Side-chain swaps in a nanobody against a PadR family regulator

The starting design was a nanobody of 114 residues, modelled with its CDR2 and CDR3 lying against a largely helical surface of a PadR family transcriptional regulator from Flavobacterium. Every structure and binding change described here was computed, and none was measured.

Target sequence: MKPEEIISWIFLALGISSKNEAVGYERISQIADGINHAIPTHKEIQFSINWLISKNLVSKNDKKYSLSENGKILFSKSEIKSQILLSLWKELEHEIKLLNSDIA

Starting nanobody: QVQLQESGGGLVQAGGSLRLSCAASGSDTPILLMGWYRQAPGKQREFVAISIDGLIDLAGSVKGRFTISRDNAKNTVYLQMNSLEPEDTAVYYCNVYDGNGKYWGQGTQVTVSA

The predicted pose of the binder on its target:
């Protein structure tokens, strides 16, 4: 998988799992496994979370993670489209590619 | 502890239909993930369909033939299987994640005869 595909996979898992409370790696991993039918490696989760924090899309609180305000906006914008999980994942991947290429 | 009650398997001729059900009970939290996997003899378990927080996905091999739905009031997920083929013969397993743990049903046999 390309980096942006991995980051969007983990972002989607976090966005779903952390709607009510911040969550740790285990819950992120379980939802990510449900999305891609494969367990993410610890390194894939760690790299993705660190990148997302660096872009102010994810907030860390006492070793648990949730979406930041900007992260919630990005996630909600992508959620409008349909009930199709893969369509949401593709939309989030597109948004992450744009952020990775922006000079802002 | 989450308990799963699967039903709806059986023997059907090719081109026929079956509806699988999986009812979950005993969860203290909302169930985010409910889905279906299958395992044919001598093969690895493979993904069939999943519902995560109202979002759905289906394996490419069953798109257009299978539909997943859920009744949140009953904590029940359904798999509607239409236009069944002999290659769909497998034990079908319900899978649930309730925020605390992952749970699997005992499996229900689906057999599609030519």
């Amino acid at each position: 998988m390309k980096p942006e595909e991995i980051i969007s996979w983990i972002f989607l898992a976090l966005g779903i799992s952390s709607k009510n409370e911040a969550v740790g790696y285990e819950r992120i991993s379980q939802i990510a496994d449900g999305i891609n039918h494969a367990i993410p490696t610890h390194k894939e989760i760690q790299f993705s979370i660190n990148w997302l924090i660096s872009k102010n899309l994810v907030s860390k609180n006492d070793k648990k993670y949730s979406l930041s305000e900007n992260g919630k906006i990005l996630f909600s914008k992508s959620e409008i489209k349909s009930q199709i999980l893969l369509s949401l994942w593709k939309e989030l991947e597109h948004e992450i590619k744009l952020l990775n290429s922006d000079i802002a | 502890q989450v308990q799963l009650q699967e039903s709806g398997g059986g023997l059907v001729q090719a081109g026929g239909s079956l509806r699988l059900s999986c009812a979950a009970s005993g969860s203290d939290t909302p169930i985010l993930l409910m889905g279906w996997y299958r395992q044919a003899p001598g093969k690895q378990r493979e993904f069939v369909a999943i519902s995560i927080d109202g979002l759905i996905d289906l394996a490419g091999s069953v798109k257009g033939r299978f539909t997943i739905s859920r009744d949140n009031a009953k904590n029940t997920v359904y798999l509607q299987m239409n236009s069944l083929e002999p290659e769909d013969t497998a034990v079908y397993y319900c899978n649930v994640y309730d925020g605390n743990g992952k749970y699997w049903g005992q499996g229900t046999q689906v057999t599609v005869s030519a």

Numbering runs sequentially along each chain, without an antibody scheme. In the binder's CDR2, Ile50, Ile52, Leu55 and Asp57 covered a mostly nonpolar patch that included target Ile16, Gly34 and Leu85. Binder Asp53 formed a salt bridge with target Lys19, and binder Ile56 hydrogen bonded to target Leu85, backbone to backbone. In CDR3, Tyr97 rested on target Gln30 and Lys102 paired with target Asp33. Leu32 in CDR1 touched target Ile31, and framework Phe47 met target His37.

The first variant, K102I, was predicted to bind far more weakly than the start. Isoleucine could not replace the lysine's salt bridge to target Asp33, which suggests that the charge mattered, although the model found no reliable placement to inspect.

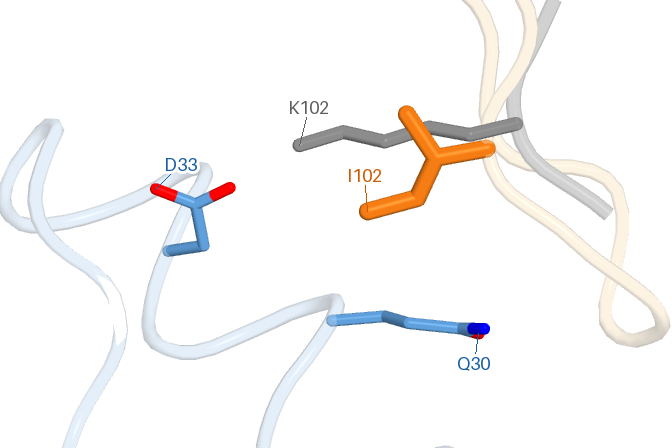
K102I beside target Gln30 and Asp33, with the old side chain gray, the new one orange and target residues blue. Each close-up shows one of several predicted models, with close polar atoms joined by dashes; the text counts only contacts that most of the models share.

L55K, in CDR2, brought a large predicted gain. Leucine had lain against target Ile16, Gln83, Leu85 and Leu88. Lysine gave up Ile16, kept the others and formed a salt bridge with target Glu79. Its long carbon chain probably stood in for leucine while its charged tip added an attraction, enough to outweigh the nearby positive charge of target Lys19. This variant became the running best.

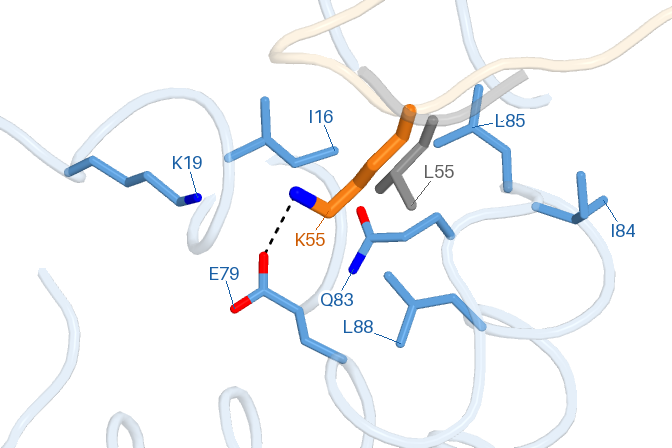
L55K among target Ile16, Lys19, Glu79, Gln83, Leu85 and Leu88.

G99E, in CDR3, underperformed the running best in silico. The glycine's backbone hydrogen bond to target Arg27 disappeared, and the glutamate sat near target Glu21, where the like charges plausibly repelled each other.

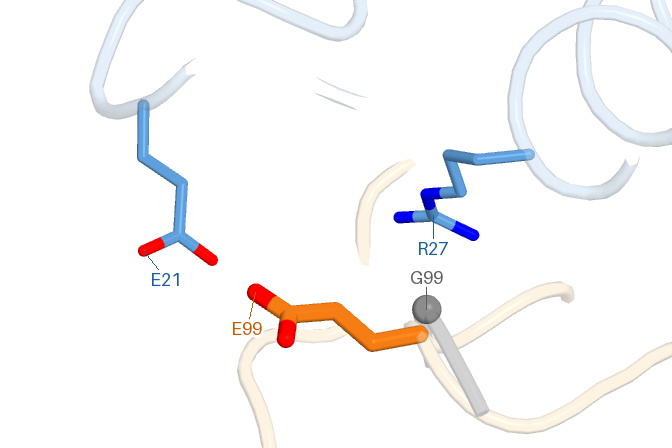
G99E with target Glu21 and Arg27.

The CDR2 pair D53G and I56T was strongly disfavored by the calculation. Glycine lost the aspartate's salt bridge to target Lys19 and its contact with target Ile16. Threonine kept the backbone bond to target Leu85, but lost the one to Gln83 and the contact with Ile84. Either swap could have contributed.

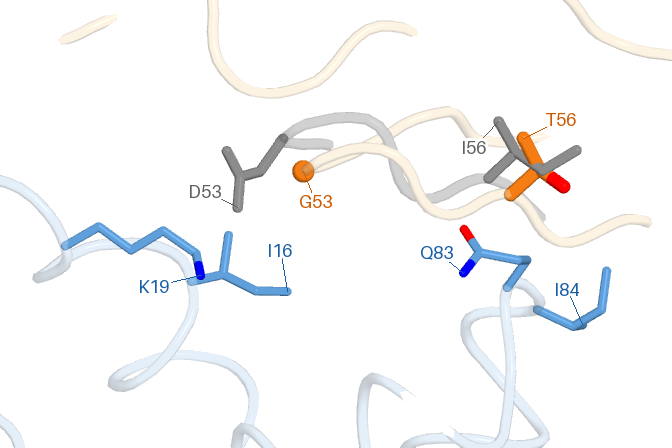
D53G and I56T with target Ile16, Lys19, Gln83 and Ile84.

With I50V and Y97Q together, the nanobody was expected to be a much weaker binder. The shorter valine only grazed target Gly34 and Leu85. Tyrosine had spanned target Arg27, Gln30 and Ile31, whereas glutamine engaged only Gln30, hydrogen bonding to its backbone. The new bond apparently could not compensate for thinner packing at both positions.

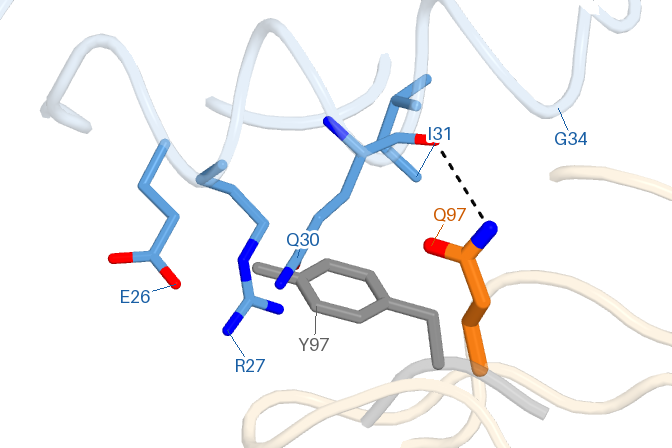
Y97Q with target Arg27, Gln30, Ile31 and Gly34.

D53G alone gave a large predicted loss. The salt bridge to target Lys19 was again gone, leaving only a faint contact with target Ile16. Removing the aspartate was therefore costly even without I56T, probably because its attraction to Lys19 outweighed any repulsion from target Glu79.

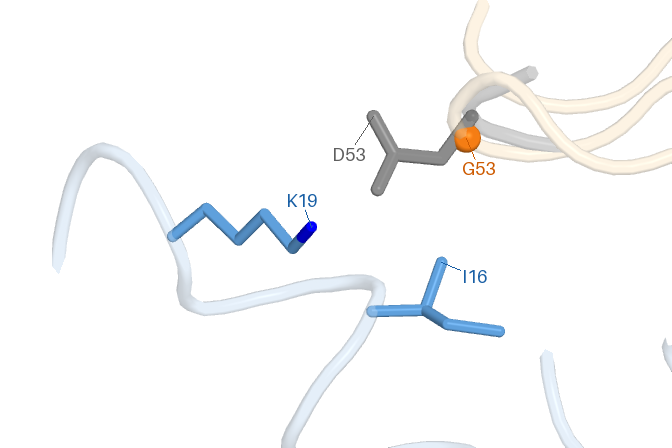
D53G with target Ile16 and Lys19.

A variant combining L32E and K55I fell far below the running best in silico. It put a charge where leucine had touched nonpolar target Ile31, and removed the charge that had paired with target Glu79. Both were plausible costs, but the complex was too uncertain to show what replaced those contacts.

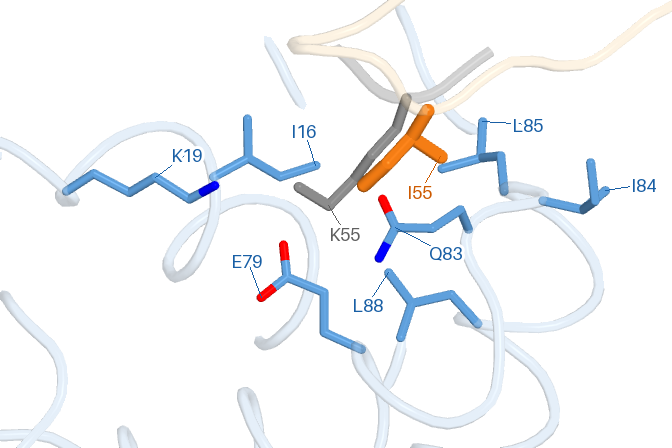
K55I with target Lys19, Glu79, Gln83, Leu85 and Leu88.

D57W, in CDR2, was predicted to bind much more weakly. Aspartate had touched target Leu85, and tryptophan also reached target Ile35, Leu86 and Trp89. However, binder Ile50 and Ile52 came away from target Gly34, and binder Tyr97 left target Ile31. The bulky ring may have gained its contacts by unsettling the rest of the interface.

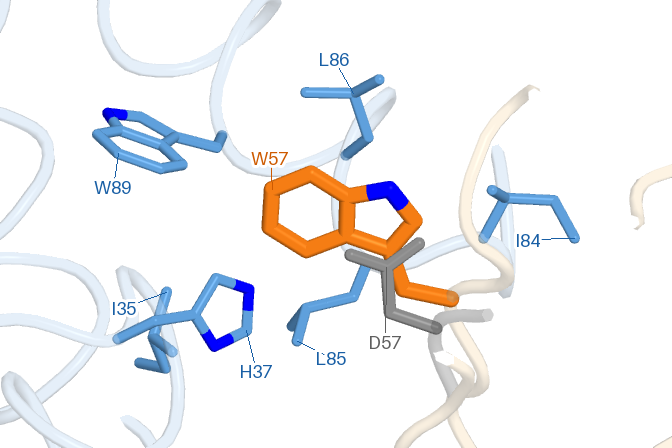
D57W with target Ile35, Leu85, Leu86 and Trp89.

T29S, in CDR1, left predicted binding essentially unchanged. Neither threonine nor serine made lasting contact with the target, and the swap was not kept.

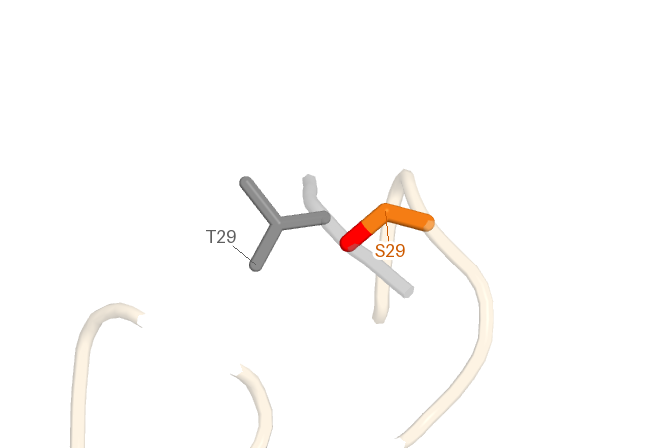
T29S, with no target residue near enough to draw.

The calculation strongly disfavored K55L combined with L58Y. Leucine resumed its original contacts, without the salt bridge to target Glu79, while CDR2 position 58 had no stable contact before or after. Losing the bridge is the likelier cause, since L55K alone had produced a large predicted gain.

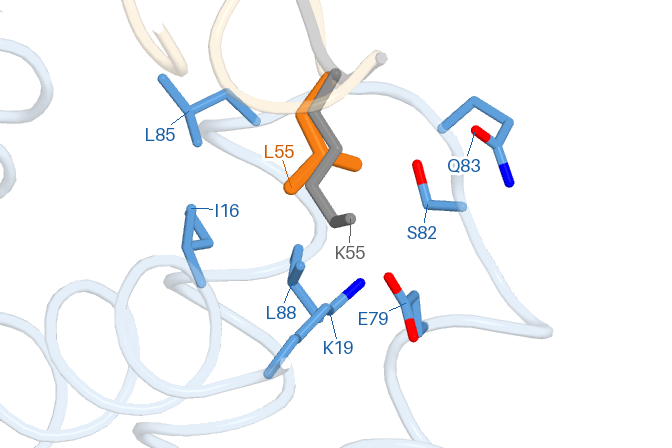
K55L with target Ile16, Glu79, Gln83, Leu85 and Leu88.

I52P with D57Y produced a large predicted loss. Binder Ile52 had nestled among target Ile16, Ile31, Gly34 and Leu85, and binder Asp57 had also touched Leu85. Proline might have distorted CDR2, or tyrosine crowded it, but with no dependable model of the complex these remain guesses.

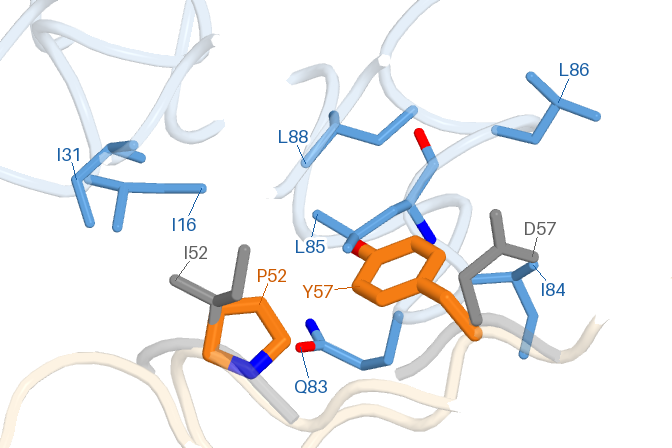
I52P and D57Y laid onto the earlier design's pose, with target Ile16, Ile31, Leu85 and Leu86.

Y97L, in CDR3, was expected to be a weaker binder. Leucine still touched target Arg27, Gln30 and Ile31, so its own contacts do not explain the result. Elsewhere, binder Ile52 lost touch with target Gly34.

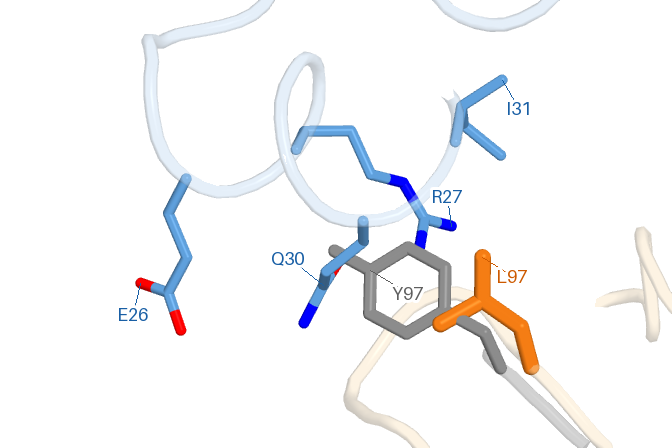
Y97L with target Glu26, Arg27, Gln30 and Ile31.

Y97D, at the same position, also underperformed in silico. Aspartate formed a salt bridge with target Arg27, but the tyrosine's packing vanished, as did the backbone bond from binder Gly99 to that arginine. Taken with Y97L, this suggests that a broad aromatic side chain suited this helical surface better than a smaller one, nonpolar or charged.

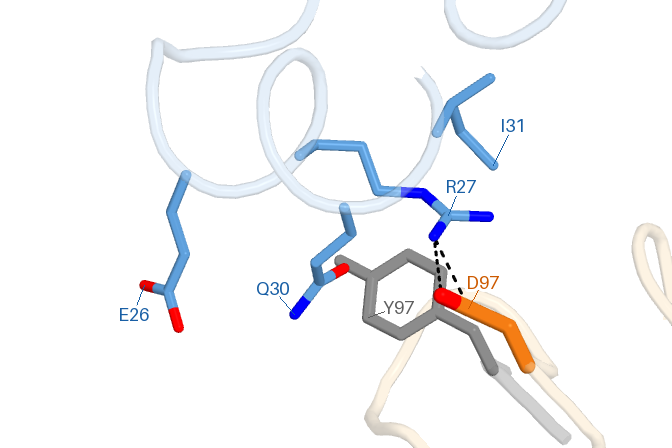
Y97D with target Glu26, Arg27, Gln30 and Ile31.

The variant carrying I52V and K102R was predicted to bind more tightly. Valine stayed against target Ile16 and Leu85 while releasing Ile31 and Gly34. Arginine preserved the salt bridge to target Asp33 and added a hydrogen bond to target Gln30, as its broad charged group can serve several partners. That may explain the gain, but neither swap was tested alone. Both joined L55K in the running best.

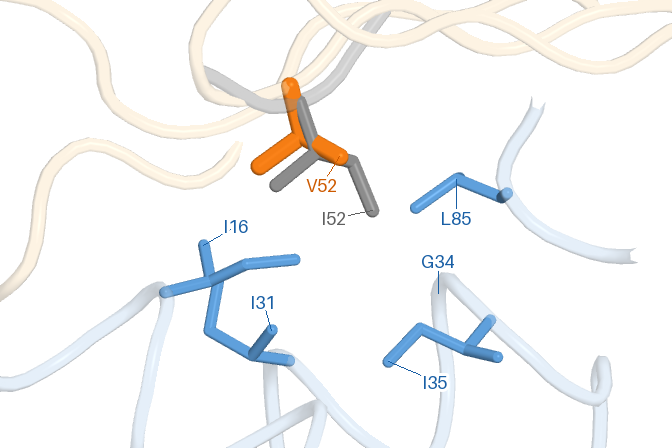
I52V with target Ile16, Ile31, Gly34, Ile35 and Leu85.

K55R together with Y97F was heavily disfavored by the calculation. Arginine put a bulkier head where lysine had paired with target Glu79, and phenylalanine removed the hydroxyl from the ring lying on target Gln30 and Ile31. Both swaps were chemically conservative, yet no trustworthy binding arrangement emerged, and the cause stayed unresolved.

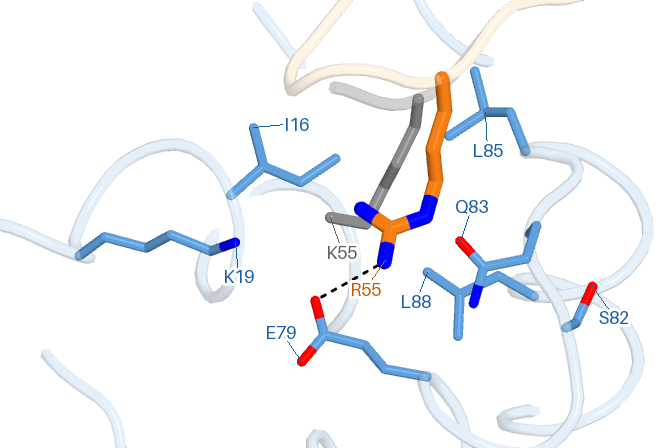
K55R with target Lys19, Glu79, Gln83, Leu85 and Leu88.

I56Y, in CDR2, outperformed the running best in silico. Tyrosine retained the backbone hydrogen bonds to target Gln83 and Leu85 and the contact with Ile84, and it also lay against Gln83. Next door, binder Lys55 picked up target Ile16. The ring probably covered more of the target loop without disturbing the backbone pairing, and the swap was carried forward.

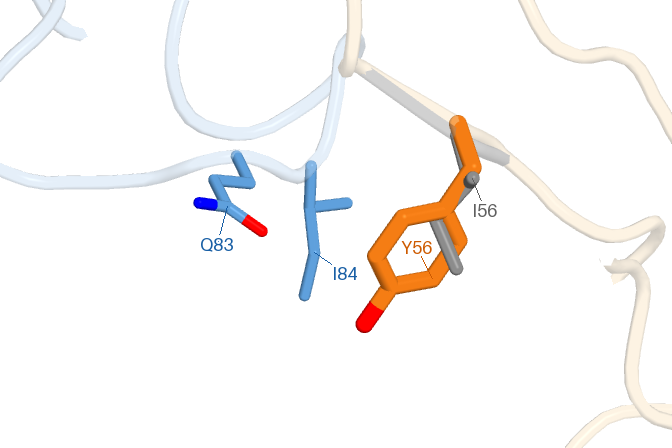
I56Y with target Gln83 and Ile84.

Y56D was expected to make a far weaker binder. Aspartate kept only the backbone bond to target Leu85, losing the bond to Gln83 and the packing against Gln83 and Ile84. A short, charged side chain seemed poorly suited to covering this loop.

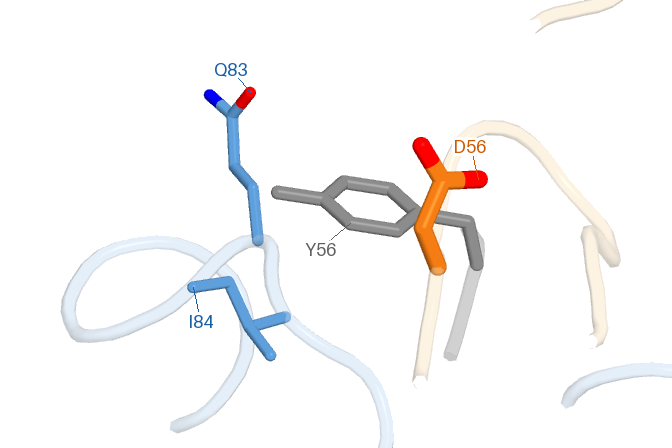
Y56D with target Gln83 and Ile84.

G54M, also in CDR2, led to a predicted loss. Glycine and methionine both merely brushed target Gln83, so the local contacts offer no explanation. Farther off, CDR3 lost hydrogen bonds to target Arg27 and Gln30, though it gained one to Asp33. Replacing a flexible glycine may have shifted how the nanobody sat.

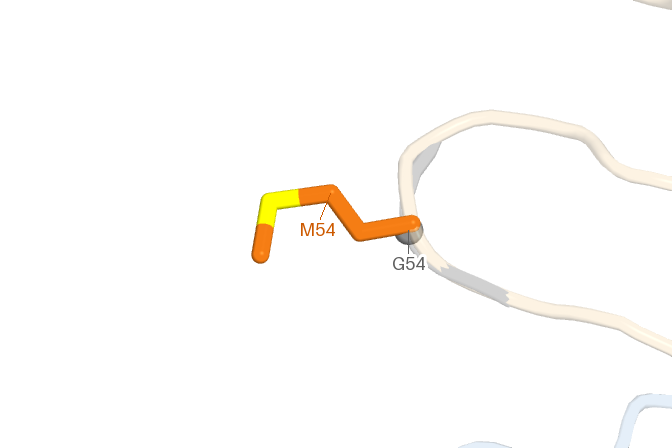
G54M, with no target residue within drawing range.

V52I paired with Y56G was predicted to bind far more weakly. Isoleucine reached target Ile31, Gly34 and Ile35 but left Leu85. Glycine lost the tyrosine's contacts with target Gln83 and Ile84, retaining only the backbone bond to Leu85. The resemblance to Y56D points toward the missing ring, although this variant could not separate the swaps.

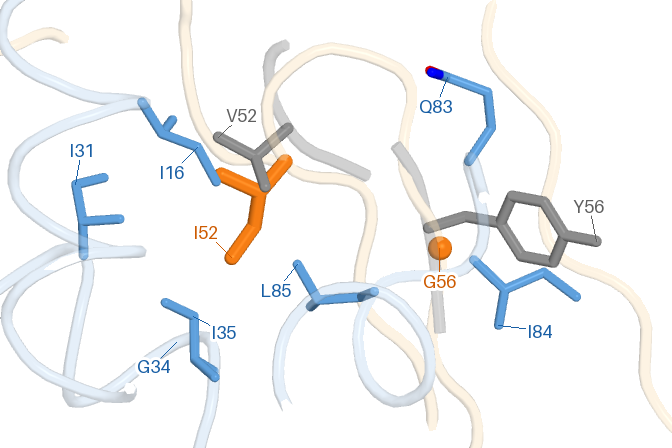
V52I and Y56G with target Ile16, Ile31, Gly34, Gln83, Ile84 and Leu85.

The best design overall carried I52V, L55K, I56Y and K102R. Its interface was modelled with confidence, and it was expected to be a much stronger binder than the start.

Final nanobody: QVQLQESGGGLVQAGGSLRLSCAASGSDTPILLMGWYRQAPGKQREFVAISVDGKYDLAGSVKGRFTISRDNAKNTVYLQMNSLEPEDTAVYYCNVYDGNGRYWGQGTQVTVSA

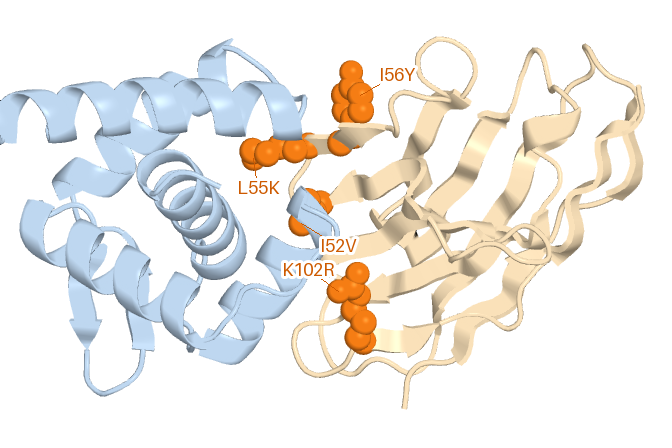
The final complex, with the target pale blue, the binder pale orange and side chains that differ from the start as orange spheres.

Against this target, the predictions favored a nonpolar center with matched charges around it. On the binder, that meant aspartate at 53 for target Lys19, lysine at 55 to reach past target Leu85 and Leu88 to Glu79, and a positive side chain at 102 for target Asp33. They also favored tyrosine at 56, covering target Gln83 and Ile84 while its backbone paired with that loop, and tyrosine at 97, lying across target Arg27, Gln30 and Ile31. Modest aliphatic side chains at binder positions 50 and 52 filled the space between.

The calculation disfavored removing those charges, shrinking either tyrosine, putting tryptophan at binder position 57, or replacing the glycines at 54 and 99 with the larger residues tried. New contacts tended to be favored when they came on top of the existing salt bridges, backbone pairing and aromatic packing, and disfavored when they displaced them.